The binder covers a mostly helical surface on a toxin from Alphaproteobacteria, along with a short piece of strand near the toxin's N-terminus. Alanine, isoleucine, valine and tyrosine side chains lie on this surface among glutamines and charged residues.

Target sequence: MNYRLSAKAEADLIQIYIDGVQDFGVAQAETYQDKIDQTIELIAENPEMARLRDEITPPVRIHPVHAHVIIYLVDDNRMVRILRVRHGRENWPENPIG

The starting design is an 81-residue minibinder that faces the toxin with its second and third helices.

Starting sequence: SLEEVVAEGARIFEELLAAERREGVLDDEELDIYRDEFNKFRDFARSNRDKRSEAETIRIFRWVADRLIRFLRELLEAARQ

Modelled complex:
Amino acid sequence: MNYRLSAKAEADLIQIYIDGVQDFGVAQAETYQDKIDQTIELIAENPEMARLRDEITPPVRIHPVHAHVIIYLVDDNRMVRILRVRHGRENWPENPIG
Amino acid sequence: SLEEVVAEGARIFEELLAAERREGVLDDEELDIYRDEFNKFRDFARSNRDKRSEAETIRIFRWVADRLIRFLRELLEAARQ
Repeated sequence: MNYRLSAKAEADLIQIYIDGVQDFGVAQAETYQDKIDQTIELIAENPEMARLRDEITPPVRIHPVHAHVIIYLVDDNRMVRILRVRHGRENWPENPIG
Repeated sequence: SLEEVVAEGARIFEELLAAERREGVLDDEELDIYRDEFNKFRDFARSNRDKRSEAETIRIFRWVADRLIRFLRELLEAARQ
């Protein structure tokens, strides 16, 4: 399995965890993070399952998980780089990486 | 105790940040993101202890700390290849 999270993606996951603890409690927050981790592993096994979205600047690949979207790229070495994990209700298409 | 867990996590985290800086694996912006997230969460854990049991607060802190520490260790290991 070949993937790597950016520093911003790690920060995104921590914020999602904190929000989940505040809104739903520790057990639910942990379960949600396990689902995100499982989805990242699925992406790593099938890197090109989501198409590259050329309509977005910069172009990225998108995979949904519950209320969030995983924003990623595949580099020349076939490493999956998880760039961000954003809430689906954010305007992430305008600035998917930033 | 919460403070013992926080102190141990902080020690390990700072050692890893120093190693990452020495190896040049992360740029300054990336290092700042990790340090800010750890410090923000440490402050969160300390400021919320009256709202949650100490055991639950420790569980939350360990989840965040373990995630950051594991990630930094993996980066160092990859850089040494």

All the structures and effects on binding described here are computed predictions, and none comes from a laboratory measurement. Each step makes one or more replacements in the running best, which at first is the starting design.

What happens when the binder takes E to F at position 30 in helix 2, R to T at position 52 in a loop, and L to A at position 68 in helix 3?

Prediction: Binding is expected to be far weaker, so the starting design stays. Originally, binder E30 rests on target A7, binder R52 grazes target V21 and Q22, and binder L68 lies against target I14. The variant cannot be placed reliably on the toxin. Trimming the leucine may cost hydrophobic contact, but the three effects cannot be separated.

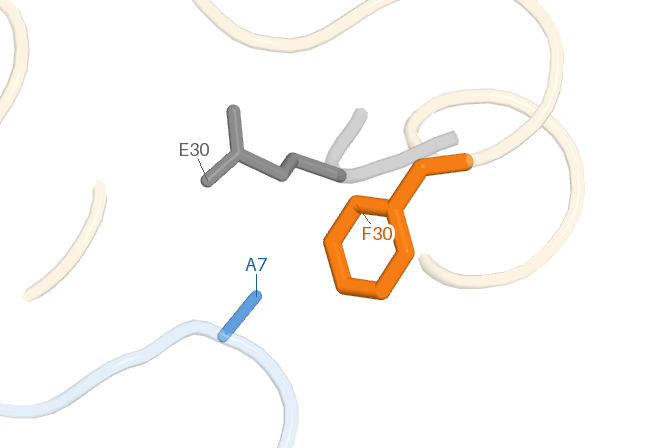
E to F at position 30 beside target A7, with the old side chain in gray, the new one in orange and the target's residues in blue. Throughout, dashed lines are the polar contacts of just the one model drawn; the text goes by what most predictions agree on, which may be fewer bonds.

What does R to Y at position 67, in helix 3, do on its own?

Prediction: It is predicted to be strongly deleterious and is dropped. The arginine forms salt bridges with target E10 and D37, and with tyrosine there is no dependable model of the complex. A neutral ring cannot balance those carboxylates, which suggests that positive charge matters here.

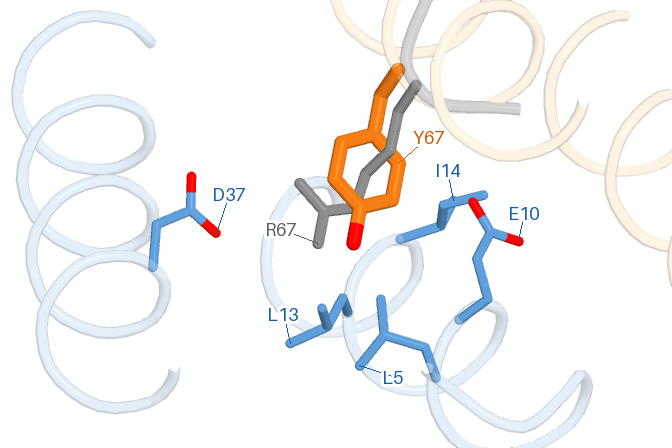
R to Y at position 67, with target L5, E10, L13, I14 and D37.

How does R to W at position 59, also in helix 3, fare?

Prediction: Predicted binding is weaker, and the arginine stays. Binder R59 lies against target V26 and forms a salt bridge with target E30. Tryptophan touches that glutamate and hydrogen bonds to it, but gives up both the charge pairing and the valine contact. A rigid ring may be less able than a flexible chain to serve both neighbours.

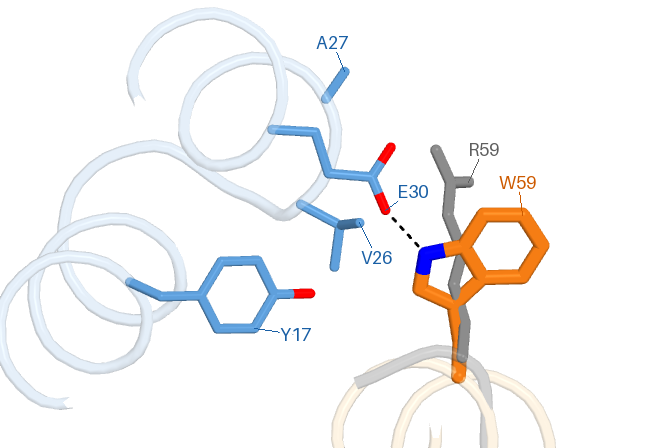
R to W at position 59, near target Y17, V26, A27 and E30.

What follows from V to G at position 64, in the middle of helix 3?

Prediction: Predicted binding is far stronger, and this variant becomes the running best. The valine sits against target I14 and Y17, whereas glycine only brushes I14. Elsewhere, binder K40 gains a hydrogen bond to target Q15 and contact with target I18, and binder F41 reaches target Y17. Binder I33 leaves target K8, and binder I60 leaves target Y17 and V21. Glycine usually destabilizes a helix, so a plausible inference is that the room it frees outweighs that cost by letting helix 2 settle against the toxin.

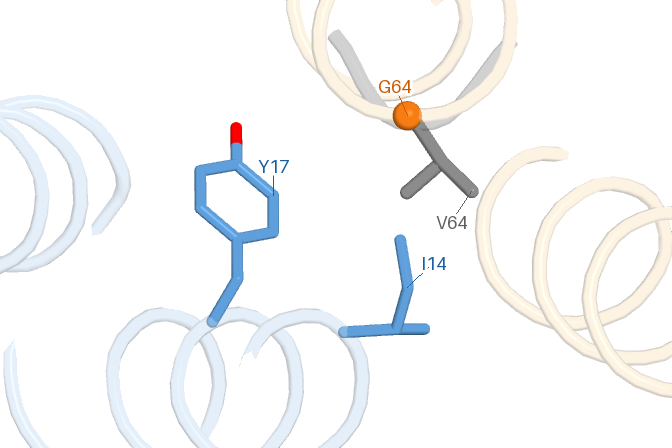
V to G at position 64, facing target I14 and Y17.

With G64 in place, what is the effect of W to R at position 63 next door?

Prediction: The replacement is predicted to be deleterious and is not kept. The tryptophan covers target I14, Y17 and Q33. Arginine still touches Y17 and Q33, and adds hydrogen bonds to target Q33 and the backbone of target E30, plus a salt bridge with target D34, but it loses I14. Polar bonds must compete with water, and these apparently do not repay the loss of a broad ring on a hydrophobic surface.

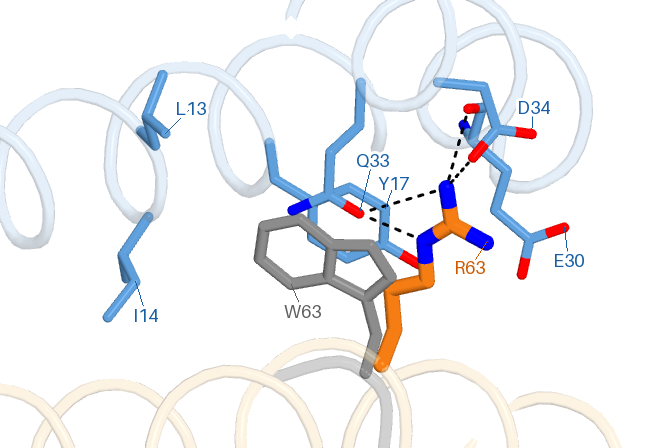
W to R at position 63, among target I14, Y17, E30, Q33 and D34.

What if F to Y at position 41 in helix 2 comes with R to W at position 59 and F to Q at position 71 in helix 3?

Prediction: Computed binding is far weaker, leaving the running best unchanged. Beforehand, binder F41 contacts target I14, Y17 and I18, binder R59 pairs with target E30, and binder F71 meets target L5 and E10. No trustworthy arrangement emerges for the variant. The tryptophan is already unfavorable alone and may contribute, while the share of the other replacements is unknown.

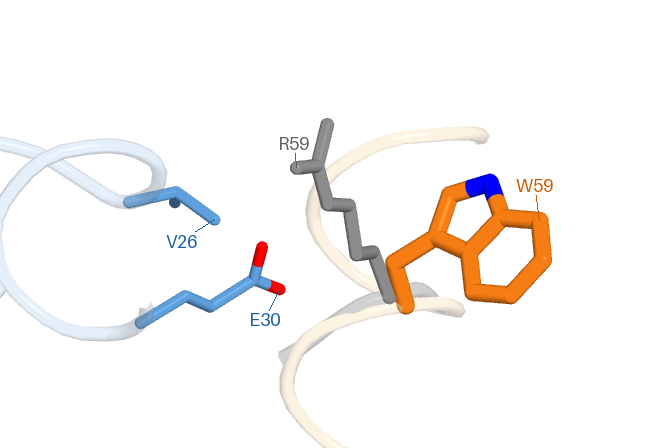
R to W at position 59, with the variant laid onto the earlier design's pose beside target V26 and E30.

How does the design respond to F to A at position 71 alone?

Prediction: This step is predicted to be beneficial, and A71 joins G64 in the running best. The phenylalanine leans on target L5 and E10, while alanine scarcely reaches E10. Meanwhile binder L68, one turn away, comes into contact with target I14. As at position 64, removing bulk may let neighbouring side chains fit more closely.

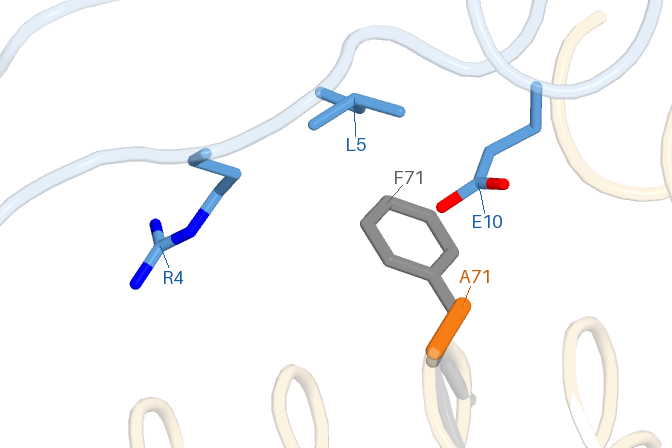
F to A at position 71, near target R4, L5 and E10.

What comes of three replacements along helix 2: E to L at position 30, E to I at position 37 and F to V at position 44?

Prediction: Predicted binding is much weaker, and all three are discarded. Leucine makes fainter contact with target A7 than the glutamate does, while isoleucine keeps target A11 and adds I14. Binder F44 spans target I18, V21 and Q22, but valine reaches only I18. Binder Y34 also loses target E10, although binder I60 regains target V21. The lost reach at position 44 is one possible cause, but no variant isolates it.

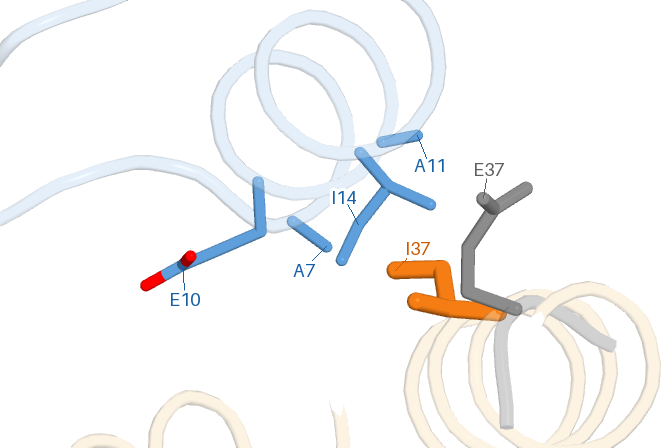
E to I at position 37, with target A7, E10, A11 and I14.

Where do Y to F at position 34 in helix 2, with I to V at position 60 and W to Q at position 63 in helix 3, leave the design?

Prediction: Together they are predicted to be strongly deleterious, so the running best stands. Without its hydroxyl, binder residue 34 keeps target A7 but loses E10. Valine touches target V26, as isoleucine does. Glutamine retains only Y17 of the tryptophan's target partners, losing I14 and Q33. This fits the earlier hint that position 63 needs a large ring, though the other replacements may share the blame.

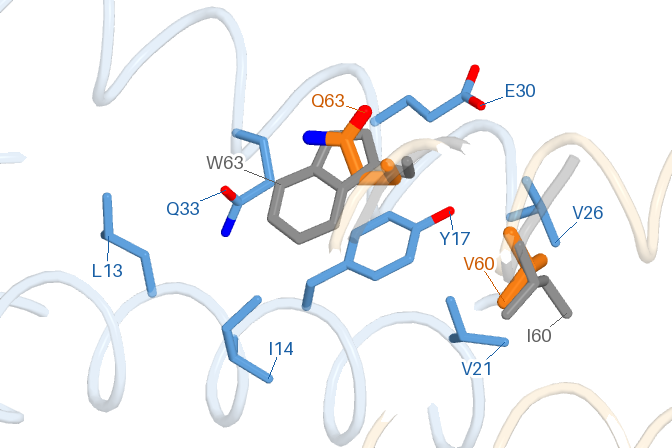
W to Q at position 63 and I to V at position 60, near target I14, Y17, V21, V26 and Q33.

What about E to A at position 14, A to G at position 18 and A to D at position 19, all in the binder's helix 1?

Prediction: Predicted binding is about the same, and the set is not carried forward. None of these positions makes lasting contact with the toxin before or after, which probably explains their tolerance.

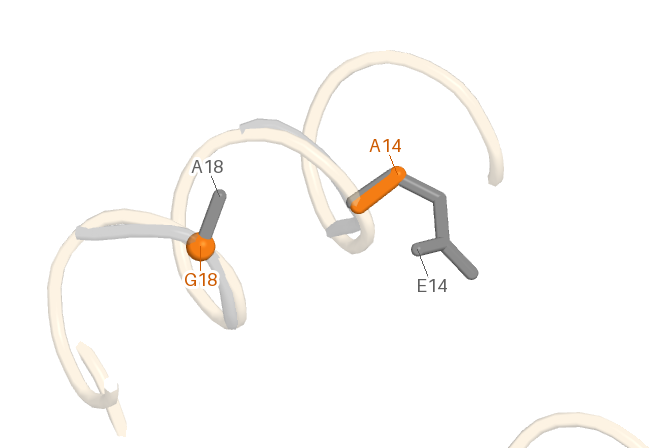
E to A at position 14 and A to G at position 18, with no target residue close enough to draw.

What results from N to M at position 48 in helix 2, together with E to F at position 56 and W to Q at position 63 in helix 3?

Prediction: Modelled binding is far weaker, and the variant is set aside. The binder adopts a different pose. Its residue 48 moves from the edge of target V21 to the edge of target Q33, D34 and D37. Its residue 56 leaves target V26 for E10, L13 and I14, and its residue 63 trades target I14, Y17 and Q33 for I18. Removing one aromatic side chain while adding another elsewhere may favor this rearrangement.

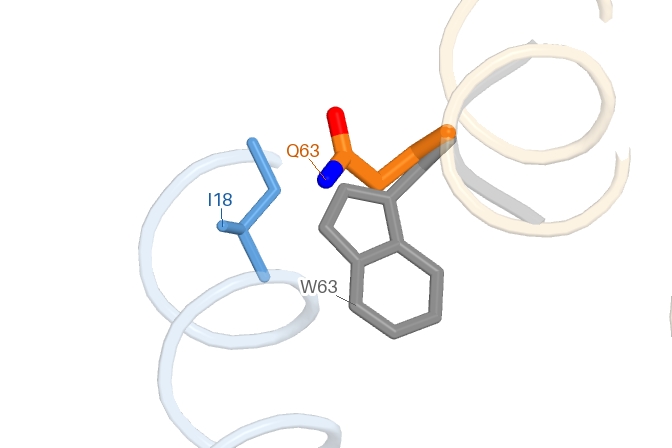
W to Q at position 63 beside target I18, with the old binder laid onto the new pose.

How does E to L at position 20, in helix 1, turn out?

Prediction: It is predicted to be neutral and is not adopted. Neither side chain engages the toxin consistently. Binder I33 picks up contact with target K8, evidently to little effect.

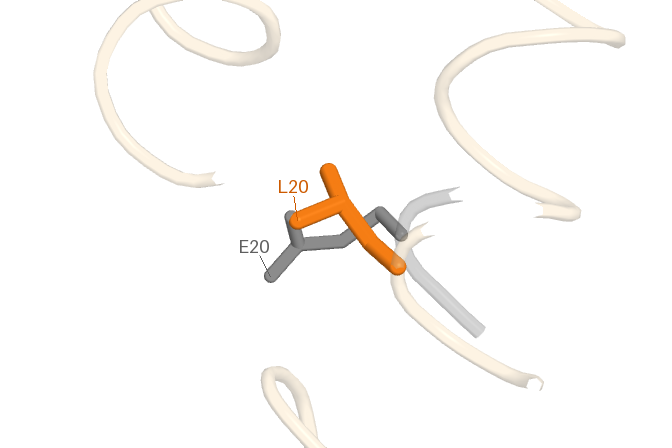
E to L at position 20, with no target residue near enough to show.

What does E to A at position 37, in helix 2, do by itself?

Prediction: Computed binding is essentially unchanged, so the running best holds. Alanine rests on target A11 just as glutamate does, suggesting that this contact needs neither length nor charge. Binder I33 gains target K8 and binder A71 settles against target E10, with no clear benefit.

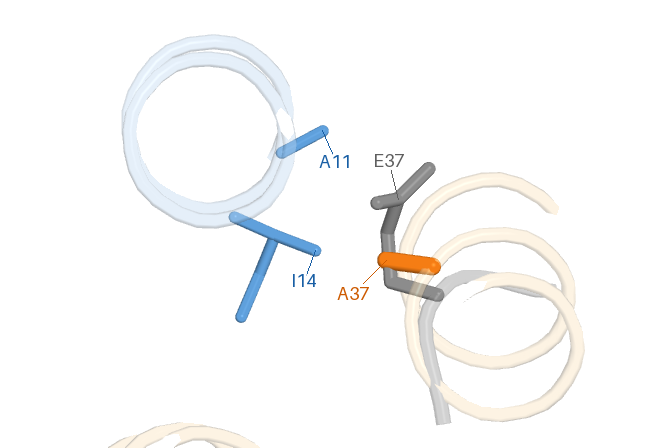
E to A at position 37, facing target A11 and I14.

What happens with R to Q at position 59, in helix 3?

Prediction: The replacement is predicted to be neutral, and arginine is retained. Glutamine keeps the contact with target V26 and exchanges the salt bridge to target E30 for a hydrogen bond. Tryptophan also makes such a bond but loses V26. The comparison suggests that a flexible polar chain reaching both partners matters more here than charge.

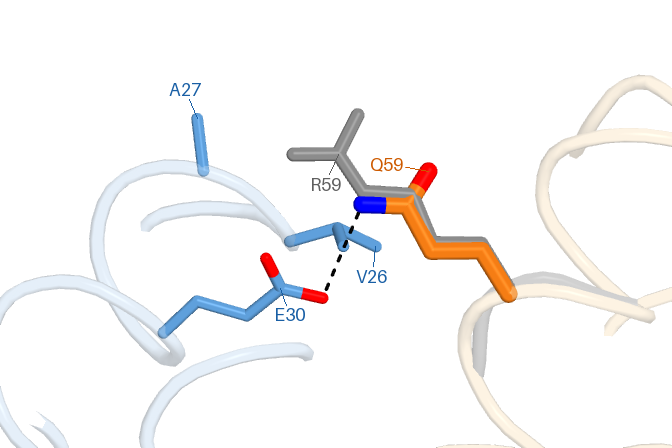
R to Q at position 59, with target V26, A27 and E30.

What is the effect of A to F at position 78, near the end of helix 3?

Prediction: Predicted binding stays level, and the alanine remains. The ring lies against target R4, which alanine only skims. Extra contact at this rim of the interface seems to be worth little.

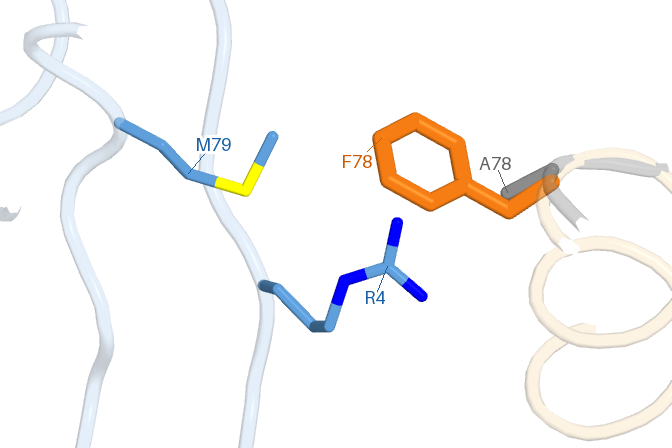
A to F at position 78, near target R4 and M79.

How do E to A at position 37, F to I at position 41 and N to Q at position 48 fare together in helix 2?

Prediction: Predicted binding is stronger, and all three enter the running best. Binder A37 keeps target A11. Isoleucine holds target Y17 and I18 but gives up the phenylalanine's contact with I14, and glutamine loses the asparagine's faint touch on target V21. Elsewhere, binder I33, I60 and A71 gain target K8, V21 and E10, respectively, which may reflect closer seating of both helices. Since the alanine alone is neutral, the gain probably involves another replacement or the combination.

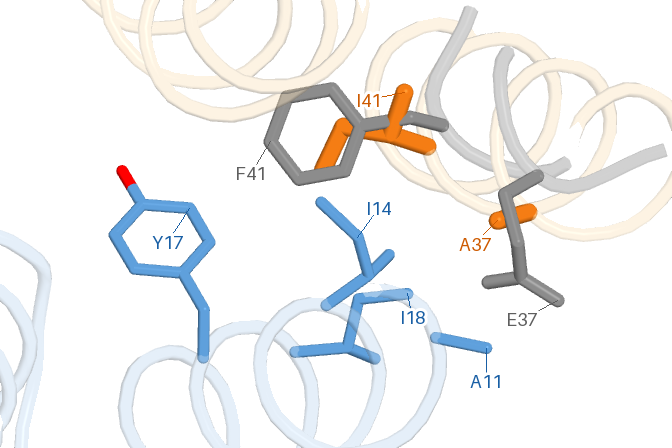
F to I at position 41 and E to A at position 37, with target A11, I14, Y17 and I18.

What does Q to L at position 48, in helix 2, do to this design?

Prediction: Binding is expected to be about the same, so Q48 stays. Neither residue has a stable contact with the toxin. Binder R52 loses its hydrogen bond to the backbone of target V21, apparently at little cost.

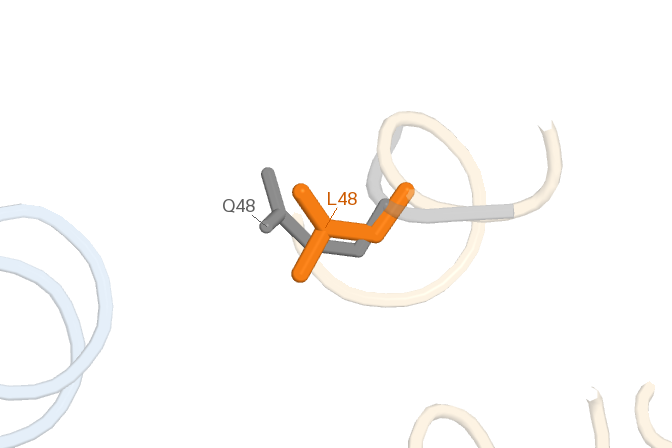
Q to L at position 48, with no target residue within drawing range.

The best design overall carries E to A at position 37, F to I at position 41, N to Q at position 48, V to G at position 64 and F to A at position 71. Its predicted binding is far stronger than that of the starting design, and its interface is modelled with confidence.

Final sequence: SLEEVVAEGARIFEELLAAERREGVLDDEELDIYRDAFNKIRDFARSQRDKRSEAETIRIFRWGADRLIRALRELLEAARQ

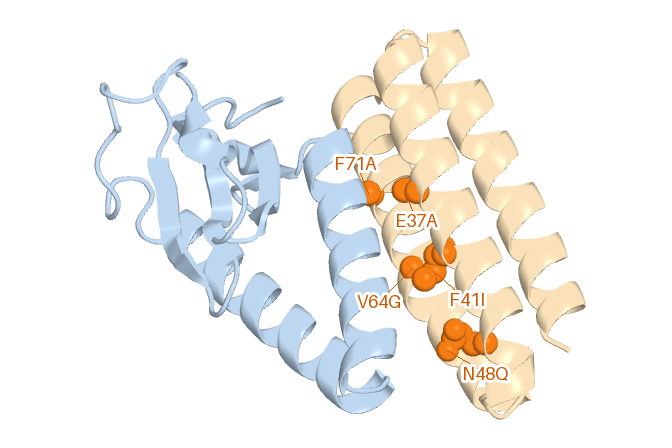
The whole final complex, with the target in pale blue, the binder in pale orange and the side chains that differ from the start as orange spheres.

The predictions favor a binder that covers the toxin's hydrophobic patch of I14, Y17, I18, V21 and V26 with nonpolar side chains. In the binder these are I41 and F44 on helix 2, and I60, W63 and L68 on helix 3, with the clearest evidence for the large ring at position 63. Binder E30, I33, Y34 and A37 extend the interface over target A7 to A11.

Around this core, the predictions favor a positive side chain at binder position 67 for target E10 and D37, and a flexible polar one, arginine or glutamine, at position 59 for target V26 and E30. Binder K40 adds a hydrogen bond to target Q15. Small residues are preferred at binder positions 64 and 71, probably because they let the helices sit close.

The changes to avoid, by these predictions, are restoring bulk at 64 or 71, losing the ring at 63, and putting an aromatic residue in place of the arginine at 59 or 67. Shrinking binder F44 or L68 is suspect too, though each is tried only in combination. The replacements tried in helix 1 and at position 78 leave predicted binding much as it is.